The target is a eukaryotic peptidyl-prolyl cis-trans isomerase: MTQQNTRYVVLETSAGSITIELYWNHAPRTCENFYQLAKRGYYNNVKFHRIIPDFMIQGGDPTGTGRGGTSIYGEKFPDEIHPQLKHTGAGIISMANSGPNTNGSQFFITLAPTPWLDGKHTIFGRVSAGMNVVKRLGLVPTDAADRPKDDIVILRTQAL

The starting design is a 65-residue helical minibinder: DENKPITFFEIYATLFRLRRLIRKGELDEELFKKFNKFFKRLEKQIKKNPELKKEYLALYKKVME

Computed backbone of the complex, before any changes:
């Protein structure tokens, strides 16, 4: 019998639940940040403020502006790039940033392969359940700045 | 500001958004000015960064052509 200590975060959104399996072995600091922010309710009532069809959905900024969010470390923190992890398809969760080593709280989930992001964004997990919700979010109407016309909100999170 | 490095993520996002707005006929004058400002910043940085230039040219072909 093999024991697994795999951890998950459930994002309970206004459009349904998304379960994220965390790649703790590959991105331990990034996973710890995401897990603890989720556990503390940091993402409660936080929007997916940017949705680009056929590319990704982005959230995790409590201000909703795209310019906010912090880490559990109280500052930006380093990338955790692993050569084995690539943006090969839909349902990969990866850290948003404003350049190298600028991770905070913002993340994105891919809607398609995004190989141009390999080596530039920390991949820290995958959607293990609720990919139908993610796909539906990728199709919501958005304005000219890629903001959903009707807010899509993380209502609460569970750290499992 | 104008000297802040533009990430590859933002280049790709901006080109996808521009293409979508052009295809839908939704590129108005206000949006055009915002795109123009972004591309002016990008042009300055491309002159300074061959890797950024290479990535931009590759994405431009993929997205816009």

The site includes a largely hydrophobic pocket lined by target Phe55, Met56, Phe108, Leu117 and His121. Nearby, the target presents Arg50, Ile52, Trp116 and Lys120, along with a loop that includes Thr142 to Asp146. The binder lays its first helix across this surface.

All structures and binding outcomes described here are computational predictions, and none has been measured. Each design makes one swap in the incumbent, the highest-ranked sequence so far, and the swap is carried forward only if the design ranks higher.

## Design 1: A13E

Binder Ala13, on the first helix, only grazes target Arg50, Ile52 and Phe55. Swapping it for glutamate is predicted to be severely damaging, and the binder can no longer be placed with confidence. Although glutamate could pair with Arg50, there is probably too little room for a larger, charged group beside the two hydrophobic residues.

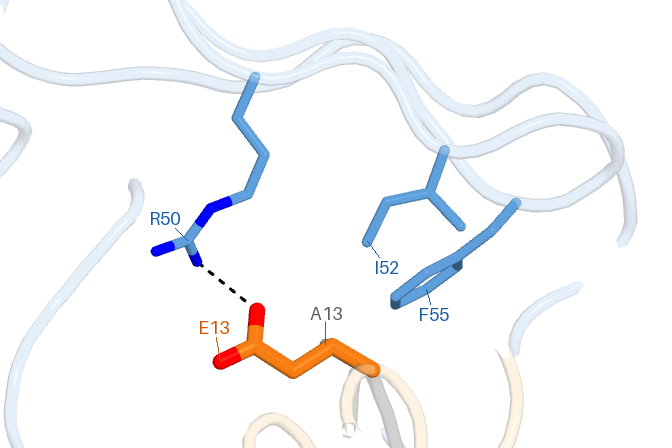
A13E with target Arg50, Ile52 and Phe55, showing the old side chain in gray, the new one in orange and target residues in blue. Only one of the repeated predictions is pictured each time, with dashes for its possible hydrogen bonds; some don't hold up in repeat predictions, and the text doesn't count them.

## Design 2: E10F

Phenylalanine replaces binder Glu10, which forms a salt bridge from the first helix to target Arg50. The design ranks lower and yields no reliable arrangement of the two chains. An aromatic ring can stack against arginine, but here that seems a poor substitute for an opposite charge.

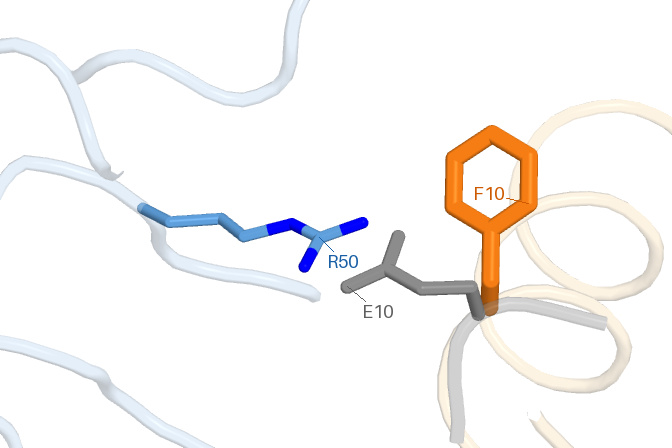
E10F beside target Arg50.

## Design 3: F9W

Binder Phe9 reaches from the first helix into the pocket, touching target Phe55, Met56, Phe108, Leu117 and His121. With tryptophan in its place, the design ranks far lower and its contacts are uncertain. The double ring is still aromatic, but is probably too large for the cavity.

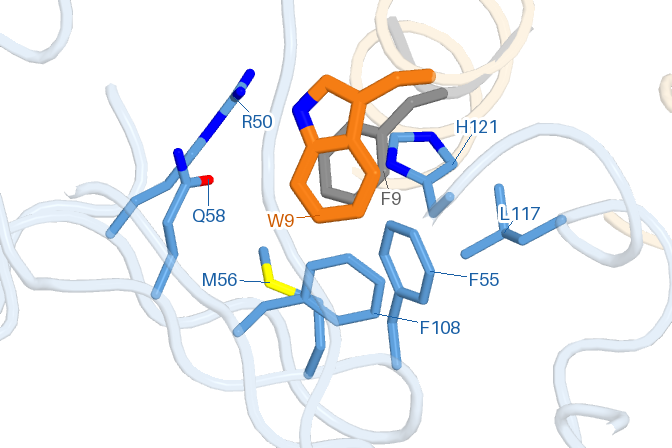
F9W among target residues including Phe55, Phe108 and His121.

## Design 4: R20M

This swap puts methionine at binder Arg20, a first-helix residue that hydrogen-bonds to the backbone of target Asp143 and forms a salt bridge with Asp146. It is predicted to be damaging, and no dependable complex emerges. Methionine keeps much of the length but lacks the charge and hydrogen-bond donors that may suit this acidic loop.

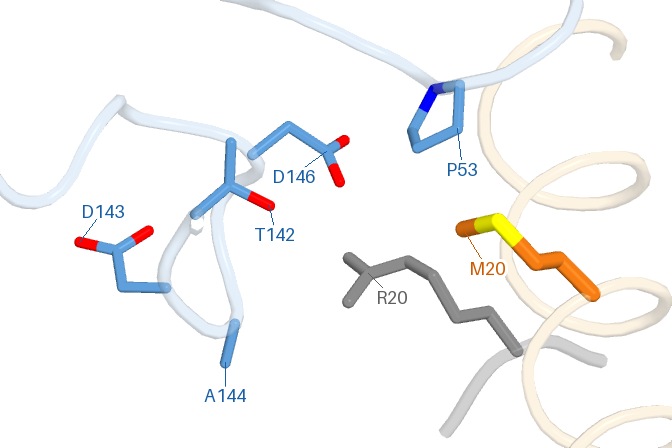
R20M with target Pro53, Thr142, Asp143, Ala144 and Asp146.

## Design 5: F9I

Isoleucine takes the place of binder Phe9 in the target's hydrophobic pocket. The design falls far below the incumbent, with its docking unresolved. Hydrophobicity alone appears insufficient, since a short side chain branched near the backbone is unlikely to reach as deep as the ring.

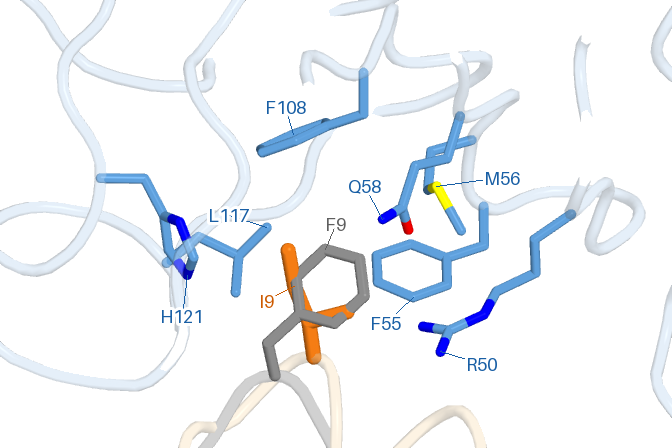
F9I with target residues including Met56, Phe108 and Leu117.

## Design 6: F16K

Binder Phe16, on the first helix, rests against target Ile52. A swap to lysine is predicted to be strongly damaging and leaves the interface undefined. It probably both removes nonpolar packing and brings a charge against a surface that cannot compensate for it.

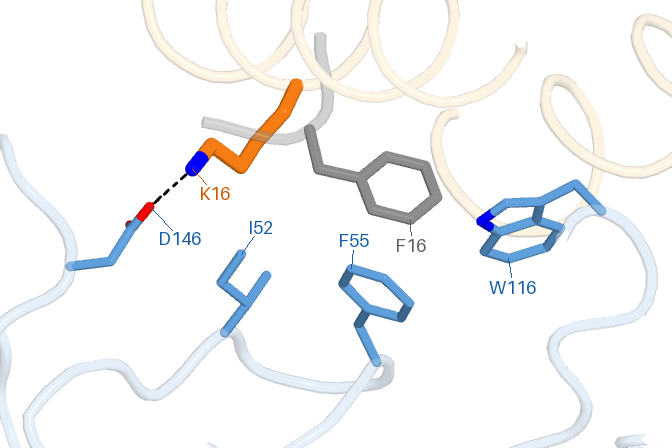
F16K with target Ile52, Phe55, Trp116 and Asp146.

## Design 7: K62A

Alanine replaces binder Lys62, which brushes target Trp116 from the third helix. The design ranks lower, and the binder's placement becomes doubtful. So light a contact does not readily explain the loss, although lysine's long chain may help cover the indole ring.

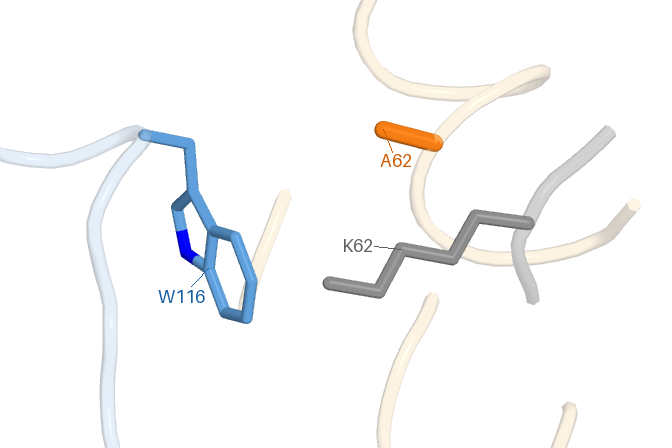
K62A beside target Trp116.

## Design 8: F9L

Binder Phe9, enclosed by target Phe55, Phe108 and their neighbours, becomes leucine. The predicted damage is large, and no convincing fit is found. Leucine branches farther from the backbone than isoleucine, so their shared problem is more likely the absence of a flat ring.

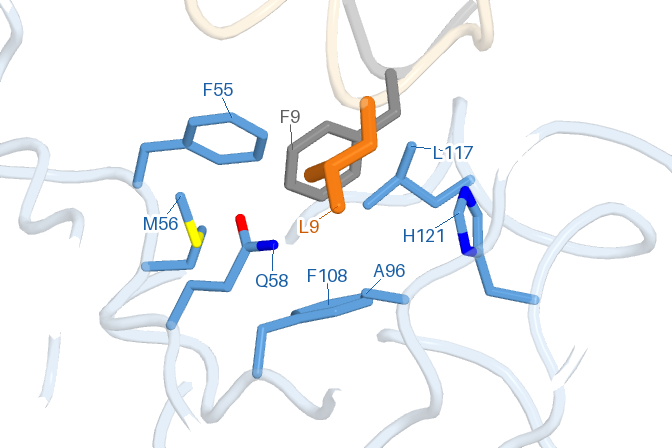
F9L with target residues including Phe55, Ala96 and Phe108.

## Design 9: R41I

Binder Arg41 lies on the second helix and has no persistent contact with the target. Swapping it for isoleucine is predicted to be advantageous, and this design becomes the incumbent.

Ile41 makes no lasting contact either, while binder Arg20 loses its bonds to target Asp143 and Asp146. The contacts do not explain the gain, which might arise within the binder's own fold. The result also suggests that those two bonds are not the whole explanation for R20M.

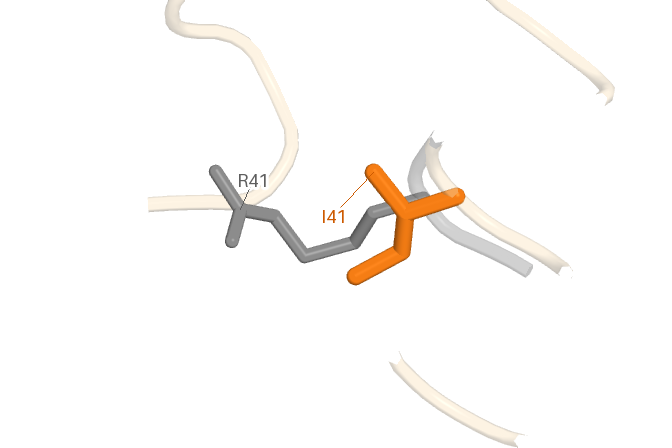
R41I, with no target residue close enough to be drawn.

## Design 10: E10L

In the incumbent, now carrying R41I, leucine replaces Glu10, the charged partner of target Arg50. The design ranks far lower, and its contacts cannot be assigned reliably. Leucine favors helices, so the likelier cost is leaving the arginine without a countercharge.

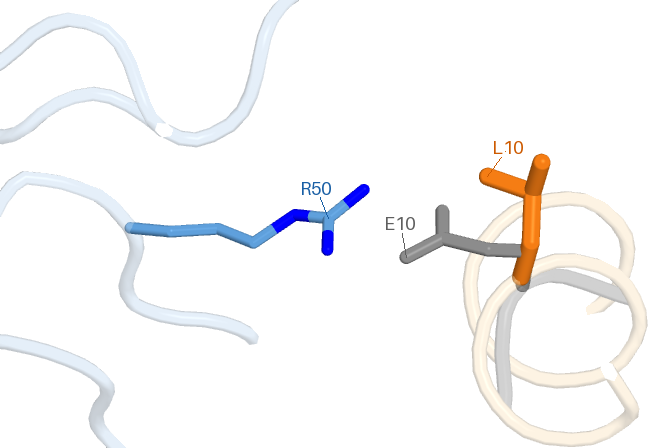
E10L beside target Arg50.

## Design 11: F9M

Methionine is swapped in for the ring of binder Phe9 in the target's pocket. This is predicted to be highly damaging, with no trustworthy bound structure. A flexible chain can adapt to a cavity, but presumably cannot reproduce the broad, rigid face of phenylalanine.

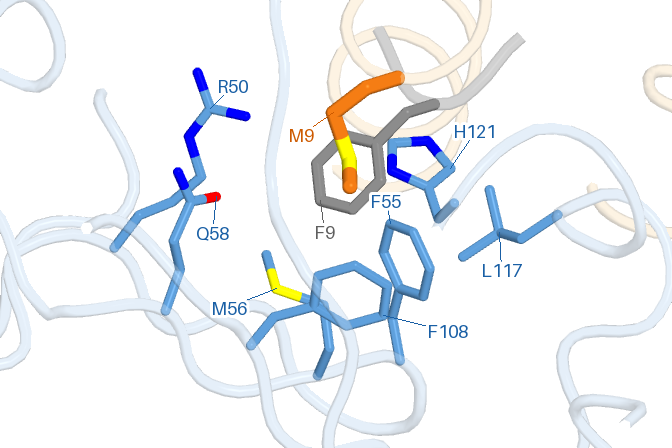
F9M with target residues including Phe55, Met56 and His121.

## Design 12: E10W

Binder Glu10, paired with target Arg50, changes to tryptophan. The design ranks far below the incumbent, and its orientation is uncertain. Phenylalanine, leucine and tryptophan all lose ground here, which suggests that nonpolar surface cannot stand in for the salt bridge.

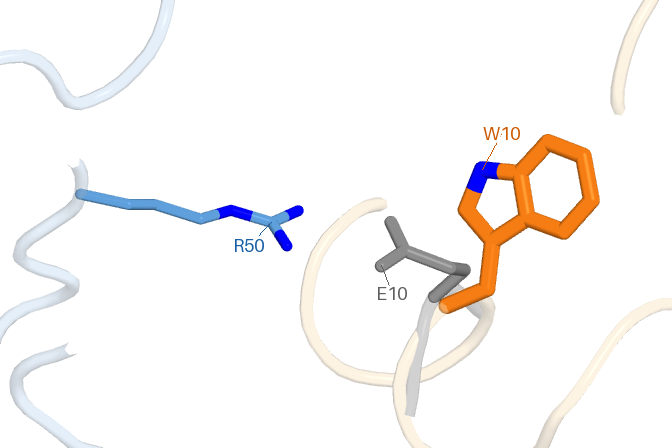
E10W beside target Arg50.

## Design 13: F9T

Threonine replaces binder Phe9 against the target's pocket lining. The swap is predicted to be severely damaging and gives no well-defined complex. Being small and partly polar, threonine would probably leave much of the cavity empty while putting a hydroxyl in nonpolar surroundings.

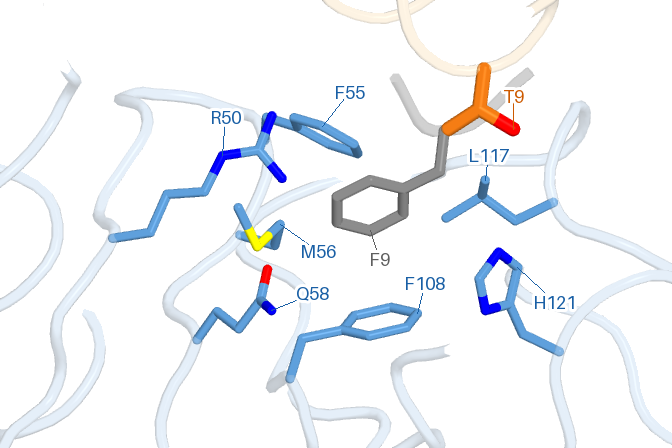
F9T with target residues including Phe55, Gln58 and Phe108.

## Design 14: R17E

Binder Arg17, on the first helix, forms a salt bridge with target Asp146 and hydrogen-bonds to the backbone of Ala144, but also lies near the like charge of target Arg50. Reversing its charge with glutamate is predicted to be damaging.

Glu17 loses both bonds and now sits close to the negative Asp146. Elsewhere, binder Ala13 gains packing against target Phe55, and binder Lys34 bonds to the backbone of target Ala144. These additions apparently cannot offset turning an attraction to the loop into a repulsion.

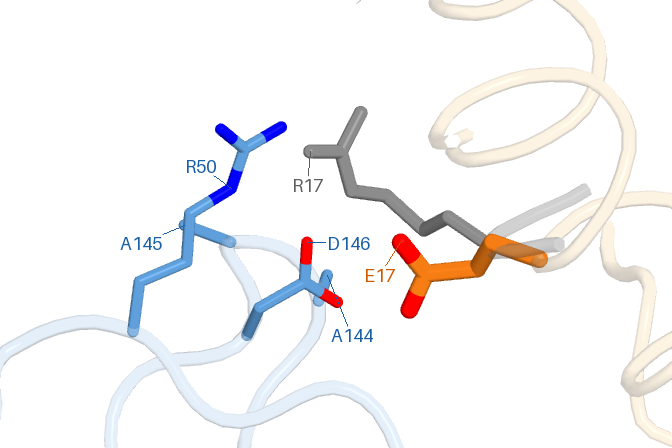
R17E with target Arg50, Ala144, Ala145 and Asp146.

## Design 15: F9V

Binder Phe9, which touches the target's pocket on several sides, becomes valine. The design ranks far lower, with no secure placement on the target. Valine is probably too short, and the full set of swaps here points to a cavity matched to the size and shape of a phenyl ring.

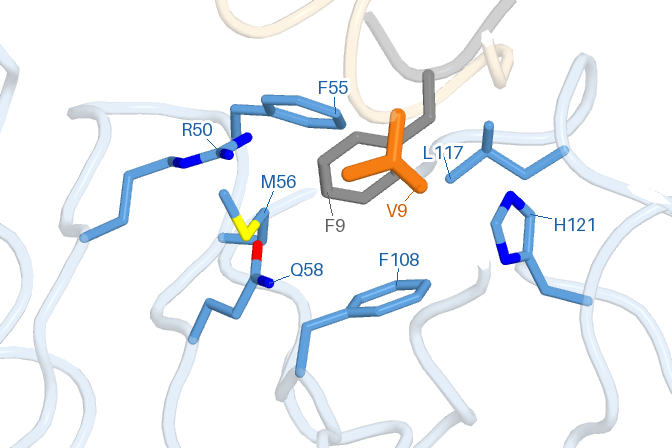
F9V with target residues including Phe108, Leu117 and His121.

## Design 16: F8V

Binder Phe8, on the first helix, lies against target Lys120. With valine here the design ranks far higher, and F8V joins R41I in the incumbent.

Val8 still touches Lys120, while binder Arg17 loses its hydrogen bond to target Ala144. No new contact accounts for so large a gain. One possibility is that less bulk at the pocket's rim lets the helix settle more comfortably.

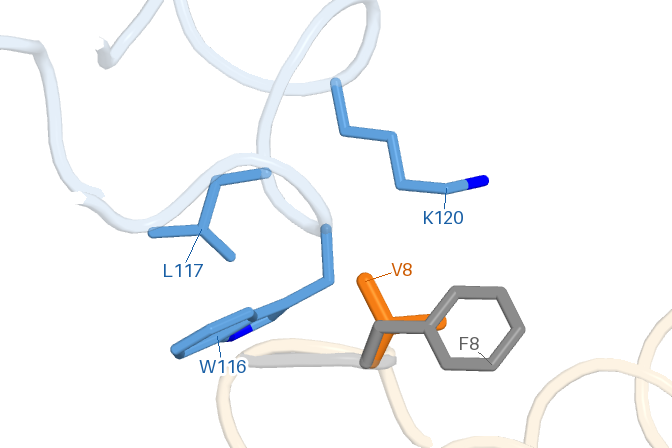
F8V with target Trp116, Leu117 and Lys120.

## Design 17: Y12A

Alanine replaces binder Tyr12, a first-helix residue that contacts target Phe55 and Trp116 in the incumbent. The swap is predicted to be advantageous and is carried forward.

Ala12 retains both partners. Binder Val8 now reaches target Trp116, and binder Phe16 exchanges its contact with target Pro53 for Asp54 and Phe55, while binder Thr7 parts from target Ser98. Removing the large ring probably lets neighbouring side chains close in on the target's aromatic surface.

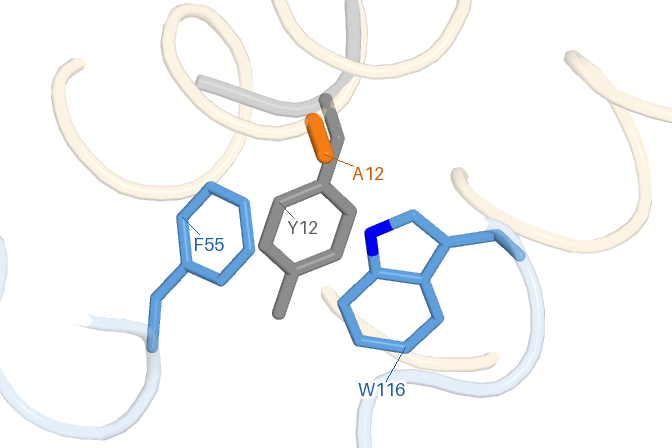
Y12A with target Phe55 and Trp116.

## Design 18: L59R

Binder Leu59 leans on target Trp116 from the third helix. With arginine in its place, the design ranks lower. Arg59 still touches the tryptophan, so the contacts offer no clear cause, though a compact nonpolar side chain may cover the ring at less cost than a charged one.

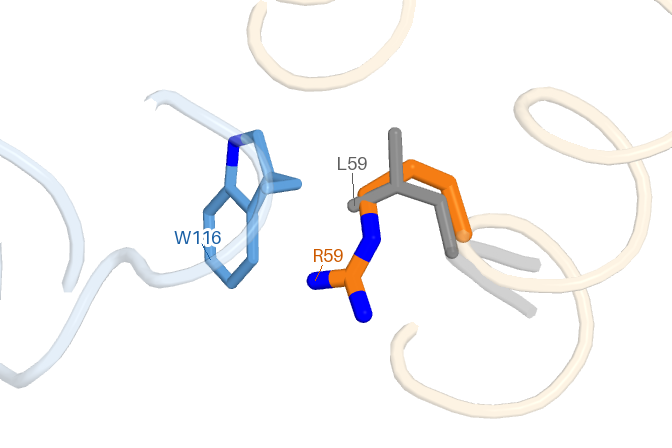
L59R beside target Trp116.

## Design 19: L21D

Aspartate replaces binder Leu21, which meets target Ala144 near the end of the first helix. The swap is predicted to be damaging.

Asp21 has no consistent partner. Binder Phe16, Arg20 and Leu31 also lose contacts with target Ile52, Asp143 and Ala144, respectively, although binder Lys62 gains one with target Pro115. A negative charge near the acidic loop probably unsettles this small hydrophobic patch and its surroundings.

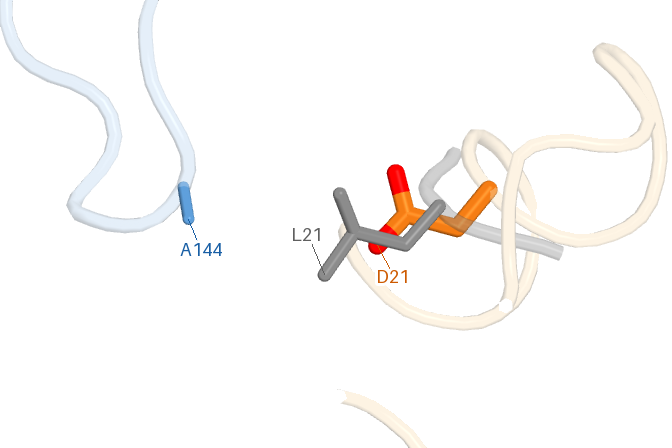
L21D beside target Ala144.

## The binder and its site

The highest-ranked design carries F8V, Y12A and R41I: DENKPITVFEIAATLFRLRRLIRKGELDEELFKKFNKFFKILEKQIKKNPELKKEYLALYKKVME

It ranks far above the start, and its interface is predicted with confidence. Binder Arg20 again bonds to target Asp143 and Asp146, and also engages Thr142 and Pro53. Further salt bridges join binder Arg19 to target Asp54 and binder Glu55 to target Lys120, though no swap tests either pair.

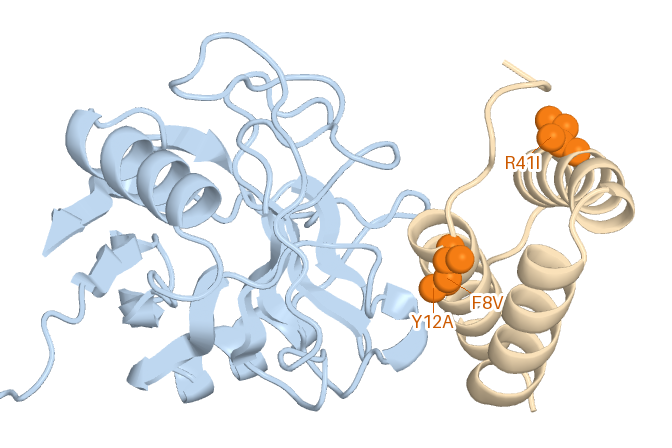
The whole final complex, with the target in pale blue, the binder in pale orange and side chains that differ from the start as orange spheres.

The predictions favor a binder anchored by Phe9 in the hydrophobic pocket, with Glu10 beside it to pair with target Arg50. Small side chains are preferred around that anchor, namely valine at binder position 8 and alanine at 12 and 13. Farther out, they favor nonpolar packing from binder Phe16 on target Ile52 and Phe55, binder Leu21 on target Ala144, and binder Leu59 on target Trp116. Arginines at binder positions 17 and 20 suit the acidic loop. Binder Ile41 and Lys62 are also preferred, for reasons the contacts leave unclear.

The predictions argue against enlarging or removing the ring at binder position 9, replacing the charges at 10 and 20 with nonpolar groups, reversing the charge at 17, and introducing charge at 13, 16, 21 or 59. They also disfavor bulky rings at 8 and 12, where smaller side chains reach the same target residues.